The binder covers a mostly helical surface of a bacterial VapC45 PIN-like domain protein. Acidic side chains lie at one end of this surface, leucines and alanines occupy the middle, and loops bearing proline and phenylalanine border the other end. The binder, a miniprotein of 79 residues, meets it with two helices.

Target sequence: MTPARFLLDRSVGGRALVSRLREANWDVRTLAEAYGDARAQTMRDEEWISEGTLAGFILVTKDHRVATRPLEAQAIHAAGARVVTFARGDITAATMGDMCLEFAEALHNLARANPPFVISLSRGGLRRKKLYFP

Starting binder sequence: MSREEAAREFLNELRRNFARTVKSRYRSKGGPSRKELEAYVEAYREFLRRYLRESKGFSREEAERLLEEQLREFRRAMA

Computed backbone of the complex, before any changes:
């Protein structure tokens, strides 16, 4: 069984969340770790979505608008991306960690769910967001 | 490996995933309608153009050559 692998964009990939998920034995990478510091600073959303997906990652971001912005939604569709976002944009790393760990099994099961999708994570669990086709 | 060759390999994998995604979405209907397929082709064209031009820095001519190759193969895969 291949475990789920998670790629965290700059909005969620801070030290606190990464360390917490790794202590819980998650396979997580930041953009900087996957692509180097220089690329991580300049990668466009459509670029990291398509390249991260083809590298085998479930993508994690705070920016729920990736499901509706034309170029980002196109990348999600084209690459067959599995995206996890959060219901609130101003969520703290501590709260993200709490929710990720509480719903860890469901989040890992996303590796077996049919892509593409965007899942919003909140205290109530996982909700599929409408993925607009531009 | 040349920049163009590396890009083509990436685009081939992306196209195979996209074809799989569209086929899966329309499995219960036996595939997309002609109108639906053309909408996917045009959305994919716009995505590829922007990706190749803006993210990968190909010239207009290089990007158009690469994307048209991918669109021909996508249509063939969806036939």
């Amino acid at each position: 069984m291949t475990p789920a692998r998670f790629l965290l964009d700059r909005s969620v990939g801070g030290r606190a969340l990464v360390s917490r998920l790794r202590e819980a034995n998650w396979d997580v990478r930041t953009l900087a770790e996957a692509y180097g510091d220089a690329r991580a600073q300049t990668m466009r959303d459509e670029e990291w979505i398509s390249e991260g997906t083809l590298a085998g990652f479930i993508l994690v971001t705070k920016d729920h608008r990736v499901a509706t912005r034309p170029l980002e939604a196109q990348a999600i569709h084209a690459a067959g991306a599995r995206v996890v976002t959060f219901a609130r944009g101003d969520i703290t790393a501590a709260t993200m960690g709490d929710m990720c760990l509480e719903f860890a099994e469901a989040l890992h099961n996303l590796a077996r769910a049919n892509p593409p999708f965007v899942i919003s994570l909140s205290r109530g669990g996982l909700r599929r967001k409408k993925l607009y086709f531009p | 490996m040349s920049r163009e060759e590396a890009a083509r390999e990436f685009l081939n994998e992306l196209r195979r995933n996209f074809a799989r995604t569209v086929k899966s979405r329309y499995r219960s209907k036996g595939g997309p309608s002609r109108k639906e397929l053309e909408a996917y082709v045009e959305a994919y064209r716009e995505f590829l153009r922007r990706y190749l031009r803006e993210s990968k820095g190909f010239s207009r001519e290089e990007a158009e050559r690469l994307l048209e190759e991918q669109l021909r193969e996508f249509r063939r895969a969806m036939a």

All structures and binding effects described here are computed predictions, not experimental measurements. Each trial mutates the working design, meaning the best binder so far, and is compared with it.

The first trial combines Arg25→Trp in the binder's first helix with Phe47→Glu in its second. With both applied, predicted binding is greatly reduced, and no reliable bound arrangement emerges. Arg25 only grazes the target's His77, whereas Phe47 rests against the target's Glu46, Gln74, Ala75 and Ala78. Replacing that ring with a carboxylate near an acidic residue is a plausible cause, although the mutations are not separated. Neither is kept.

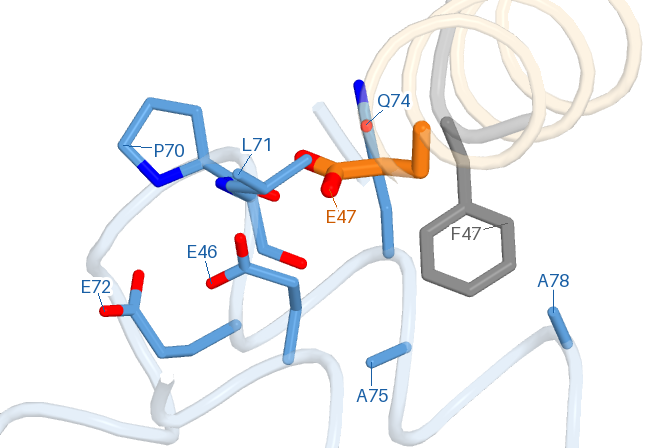
Phe47→Glu laid onto the earlier design's pose, with the old side chain in gray, the new one in orange, and target residues including Glu46, Gln74 and Ala75 in blue. Throughout, dashed lines are the polar contacts of just the one model drawn; some don't hold up in repeat predictions, and the text doesn't count them.

Swapping in Arg50→His gives a binder predicted to be stronger. In the second helix, Arg50 lies against the target's Leu71. Histidine keeps that contact and also meets the target's Glu46, forming a hydrogen bond with it. The shorter, less flexible side chain may be better placed to serve both a nonpolar and an acidic neighbour. This variant becomes the working design.

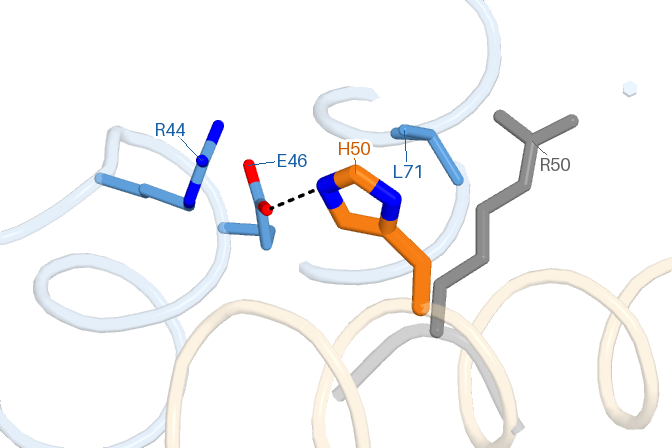
Arg50→His with the target's Arg44, Glu46 and Leu71.

The variant carrying Tyr51→His and Lys56→Asp is judged far worse in predicted binding, and cannot be placed on the target with confidence. The binder's Tyr51 leans on the target's Glu47 and hydrogen-bonds to its Glu51, while Lys56 forms salt bridges with both glutamates, despite the target's like-charged Arg39 nearby. Histidine may fall short of the tyrosine's reach, and aspartate would turn attraction to the glutamates into repulsion. Either could be responsible, and both are discarded.

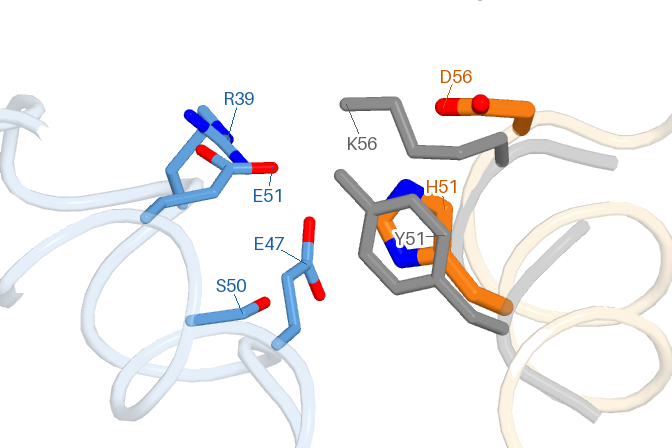
Tyr51→His and Lys56→Asp laid onto the earlier design's pose, with the target's Arg39, Glu47, Ser50 and Glu51.

Benchmarked against the working design, Phe47→Ser ranks far lower for predicted binding, with no dependable pose. The binder's phenylalanine now sits among the target's Glu46, Gln74 and Ala75, and a small polar serine would leave most of that space empty. Because this mutation is made alone, it shows that the model is sensitive to position 47 itself.

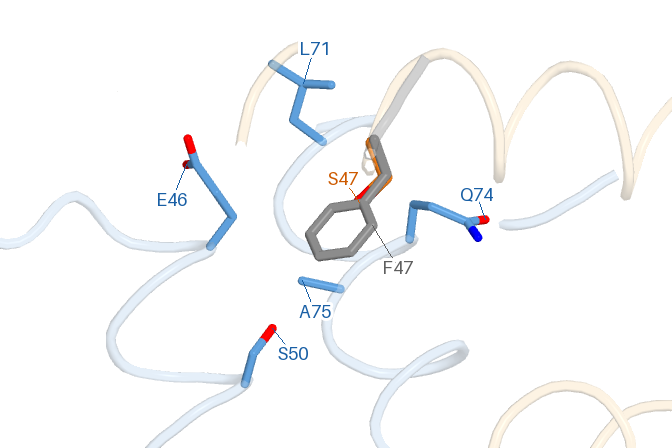
Phe47→Ser with the target's Glu46, Gln74 and Ala75.

With Phe47→Ile, the modelled grip on the target loosens sharply, and the bound arrangement is again uncertain. Isoleucine is hydrophobic, but it is shorter than phenylalanine and branches close to the backbone. Nonpolar character alone therefore seems insufficient: spanning the target's Glu46, Gln74 and Ala75 probably calls for the reach and flat shape of the ring. Phe47 stays.

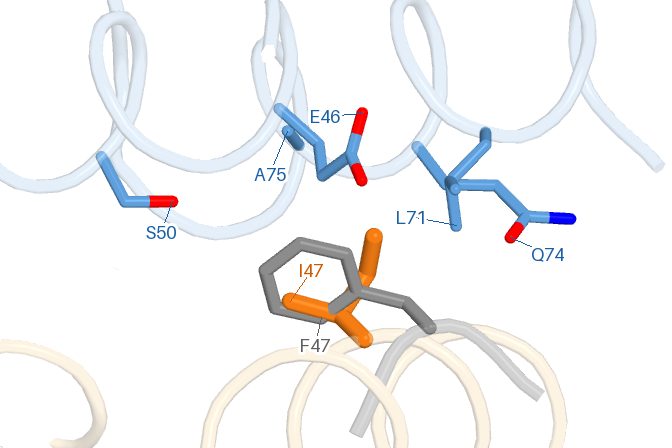
Phe47→Ile with the target's Glu46, Leu71, Gln74 and Ala75.

With Lys23→Arg in the first helix and Leu37→Phe in the second, binding is predicted to be enhanced. Neither position touches the target consistently, before or after. Elsewhere, the binder's Asn17 gains contact with the target's Ala79, and its Ala43 with the target's Gln74. The mutations may adjust how the helices sit, but the contacts offer no direct explanation and cannot assign credit to either. Both enter the working design.

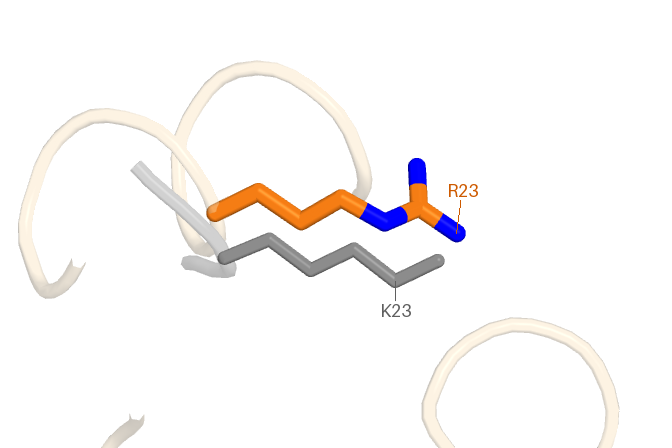
Lys23→Arg, with no target residue close enough to be drawn.

Introducing Phe18→Arg and Tyr40→Phe leaves a binder expected to be much weaker, for which the model finds no convincing pose. Phe18, in the first helix, covers the target's His77 and Ala78, and its backbone hydrogen-bonds to the backbone of Ala78. Tyr40, in the second, lies against the target's Phe133 and Pro134. A charge at the largely nonpolar site of Phe18 seems the more disruptive change, but loss of the tyrosine hydroxyl cannot be excluded. The pair is dropped.

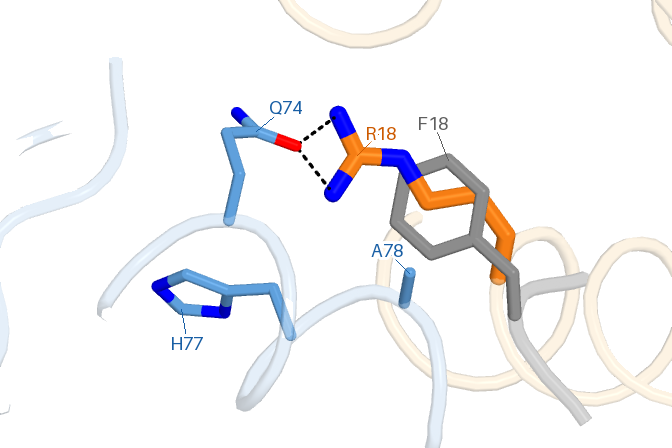
Phe18→Arg with the target's Gln74, His77 and Ala78.

The Leu14→Phe variant is assessed next, and its predicted binding is far worse. From the first helix, leucine fits against the target's Leu54, Ala78 and Ala79. Phenylalanine keeps Leu54 and Ala79 but exchanges Ala78 for the target's Ser50. Meanwhile the binder's Phe10 loses Ser50, and its Phe47 shifts from the target's Glu46 to Ala78. These movements suggest that the ring crowds an already well-filled site, and the leucine is retained.

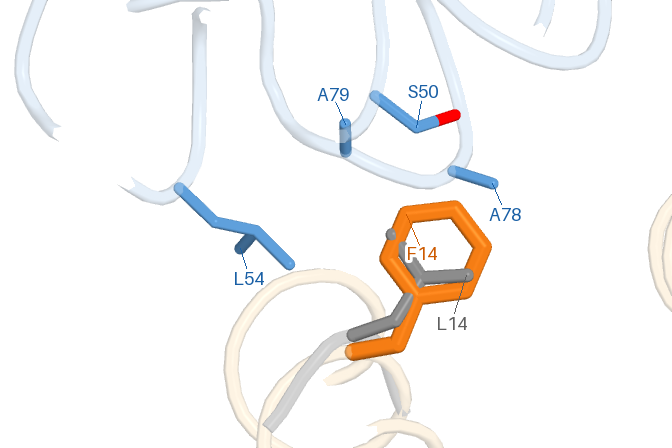
Leu14→Phe with the target's Ser50, Leu54, Ala78 and Ala79.

Set against the working design, Phe47→Lys ranks far lower for computed binding and yields no trustworthy complex. A positive charge might seem suited to the target's neighbouring Glu46, but a thin, flexible chain is unlikely to cover Gln74 and Ala75 as the ring does. Taken with serine and isoleucine, this result points to shape as the main requirement at binder position 47.

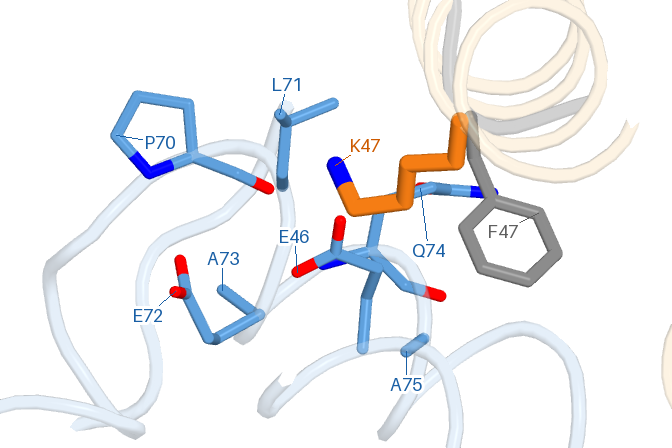
Lys in place of Phe47, laid onto the earlier design's pose, with the target's Glu46, Glu72, Gln74 and Ala75.

The predicted grip of the Tyr44→Ala variant loosens greatly. This second-helix tyrosine touches the target's Ala78, whereas alanine makes no lasting contact. The binder's Phe47 picks up Ala78, and its Asn17 no longer rests on the target's Ala79. So modest a contact hardly explains so large a penalty, and the tyrosine may also brace the binder's own helices. It remains in place.

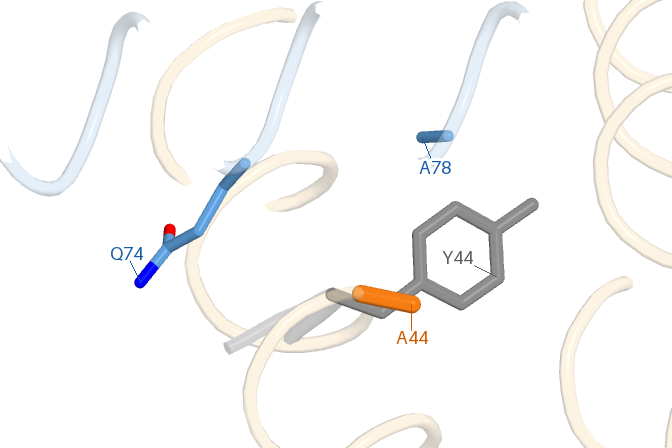
Tyr44→Ala with the target's Gln74 and Ala78.

With Asn17→Leu and Ala39→Met applied together, predicted binding is severely reduced and the binder's placement becomes uncertain. Asn17, in the first helix, touches the target's Ala79 and hydrogen-bonds to its backbone, a bond that a leucine side chain cannot make. Ala39, in the second, only brushes the target's Phe133 and Pro134, where methionine may lack room. The trial does not distinguish these explanations, and neither mutation is carried forward.

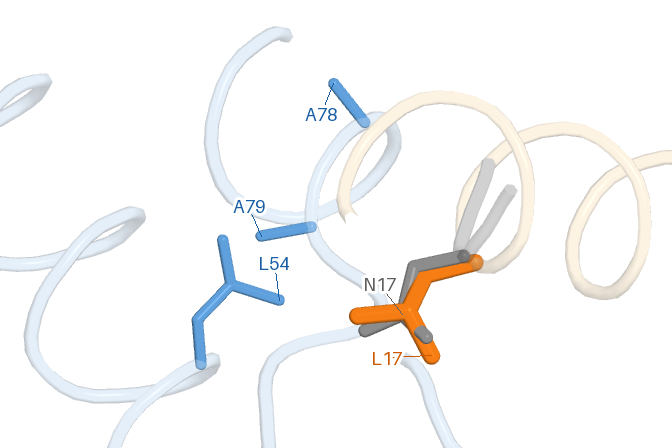
Asn17→Leu with the target's Leu54, Ala78 and Ala79.

Substituting Phe18→Leu and Glu36→Gly produces a much weaker binder in the model. Leucine still touches the target's Ala78 but loses His77 and the backbone hydrogen bond to Ala78, and the binder's Tyr44 also parts from Ala78. Position 36 has no stable target contact in either form, although glycine tends to destabilize helices and could weaken the second one. The loss may stem from either change, and the working design is unaltered.

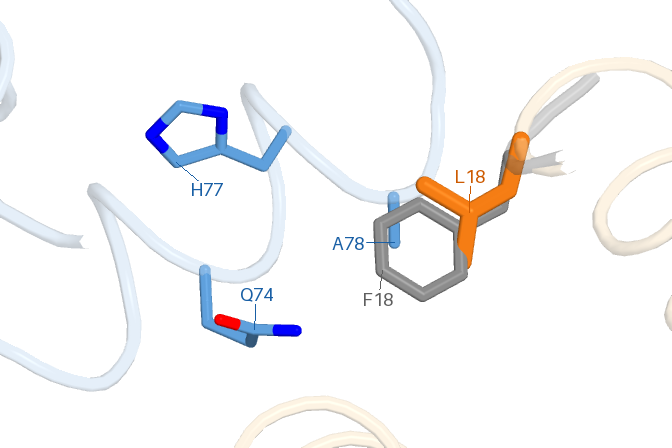
Phe18→Leu with the target's Gln74, His77 and Ala78.

The Tyr40→Trp variant is judged far better in predicted binding. Tryptophan preserves the tyrosine's contacts with the target's Phe133 and Pro134 and extends to its His77. The larger indole ring appears to bridge the target's terminal loop and the adjacent helix, whose ring-shaped side chains offer good surfaces for an aromatic partner. The binder's Tyr44 loses touch with the target's Ala78, which suggests that this particular contact is dispensable. Trp40 joins the working design.

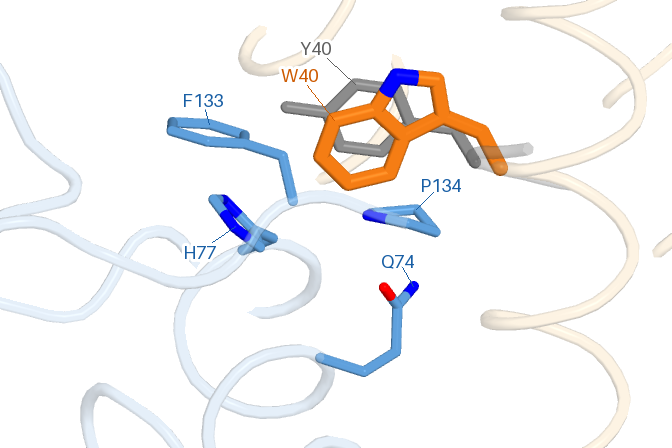
Tyr40→Trp with the target's Gln74, His77, Phe133 and Pro134.

Compared with this working design, the variant with Phe10→Ala and Glu54→Lys ranks far lower for predicted binding. In the first helix, Phe10 spreads over the target's Ser50, Glu51 and Leu54, whereas alanine only skims Leu54. In the second, lysine still touches the target's Arg44, but the glutamate's salt bridge gives way to a pairing of like charges. The binder's Leu14 also loses the target's Ala78, which its Tyr44 and Phe47 now touch. Both mutations plausibly contribute, and neither is adopted.

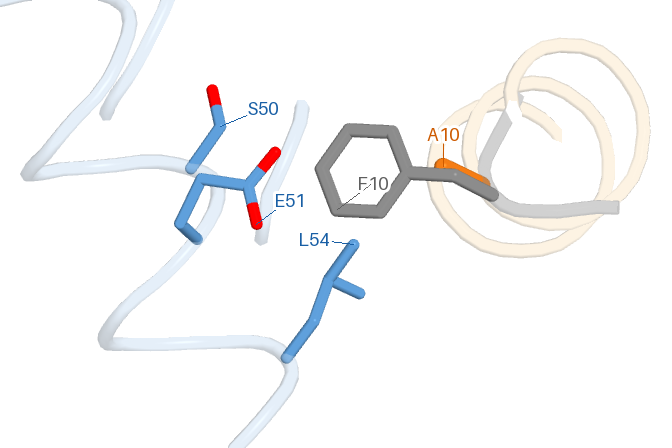
Phe10→Ala with the target's Ser50, Glu51 and Leu54.

With Glu13→Ile, the modelled grip neither tightens nor loosens appreciably. Both side chains lie against the target's Leu54 from the first helix, and the binder's Tyr44 regains the target's Ala78. The nonpolar stem of glutamate may already supply what this contact needs, leaving little for a hydrophobic replacement to add. The working design keeps Glu13.

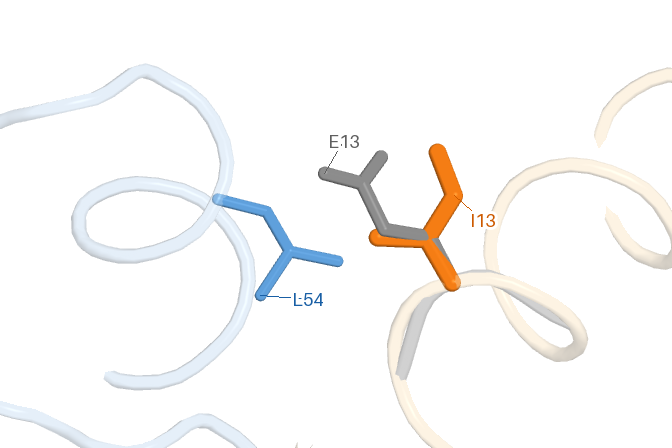
Glu13→Ile with the target's Leu54.

With Ser55→Tyr applied at the end of the second helix, binding is expected to be greatly reduced. Serine touches the target's Glu47, while tyrosine also reaches its Arg44 and hydrogen-bonds to its Glu46. Contacts shift throughout the interface, however. The binder's Phe10 loses the target's Ser50 as Tyr51 gains it, and Phe47 picks up the target's Ala78. At the far end, the binder's Arg25 leaves the target's Phe133, and Ala39 moves from the target's Pro134 to Phe133. The bulky ring may buy local contacts by displacing the binder as a whole, and the serine stays.

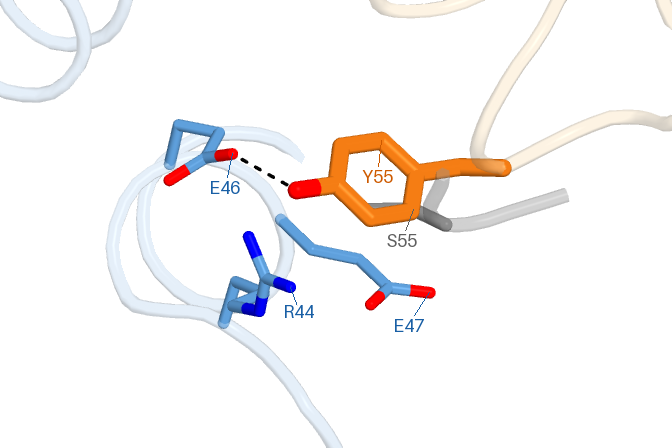
Ser55→Tyr with the target's Arg44, Glu46 and Glu47.

Swapping in Phe18→Met leaves a variant predicted to bind about as well as the working design. Methionine gives up the ring's contacts with the target's Gln74 and His77, yet still lies against Ala78 and preserves the backbone hydrogen bond to it. An aromatic ring thus appears optional here. The leucine variant lost that bond, which hints that it matters, although the accompanying Glu36→Gly clouds the comparison. Phe18 is retained.

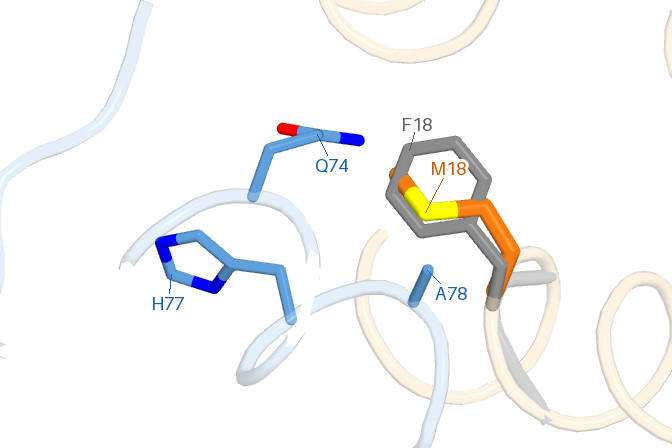
Phe18→Met with the target's Gln74, His77 and Ala78.

The best design overall carries Lys23→Arg, Leu37→Phe, Tyr40→Trp and Arg50→His. Its predicted binding is far better than that of the starting binder, and its interface is modelled with confidence.

Final binder sequence: MSREEAAREFLNELRRNFARTVRSRYRSKGGPSRKEFEAWVEAYREFLRHYLRESKGFSREEAERLLEEQLREFRRAMA

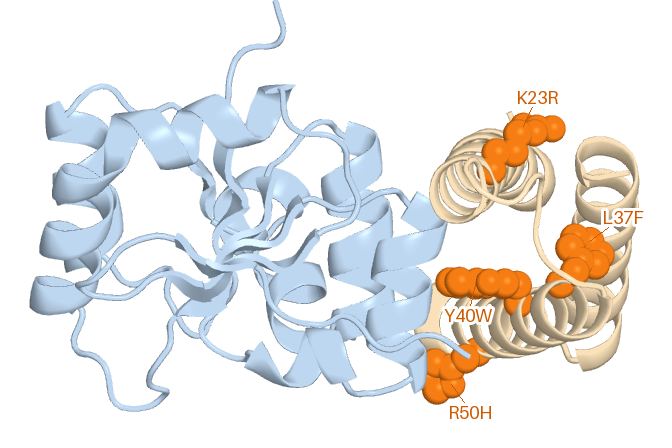
The whole final complex, with the target in pale blue, the binder in pale orange, and the side chains that differ from the start as orange spheres.

On this target, the predictions favor a closely fitted nonpolar centre with matched polar groups around it. The binder is best served by phenylalanine at position 47 against the target's Glu46, Gln74 and Ala75, leucine at 14 against Leu54, Ala78 and Ala79, and tryptophan at 40 across His77, Phe133 and Pro134. Binder position 18 accepts phenylalanine or methionine, both of which preserve the backbone bond to the target's Ala78. Histidine suits position 50, tyrosine is preferred to alanine at 44, and position 13 takes glutamate or isoleucine alike. Arg23 and Phe37 are favored as a pair, away from the interface.

Evidence from paired mutations, and therefore less certain, supports keeping the binder's Phe10 over the target's Leu54, Asn17 at the backbone of Ala79, Tyr51 and Lys56 beside Glu51, and Glu54 opposite Arg44. The predictions argue against small, branched or charged replacements at binder position 47, against bulky rings at 14 and 55, and, more tentatively, against reversing the charges that complement the target's polar edge.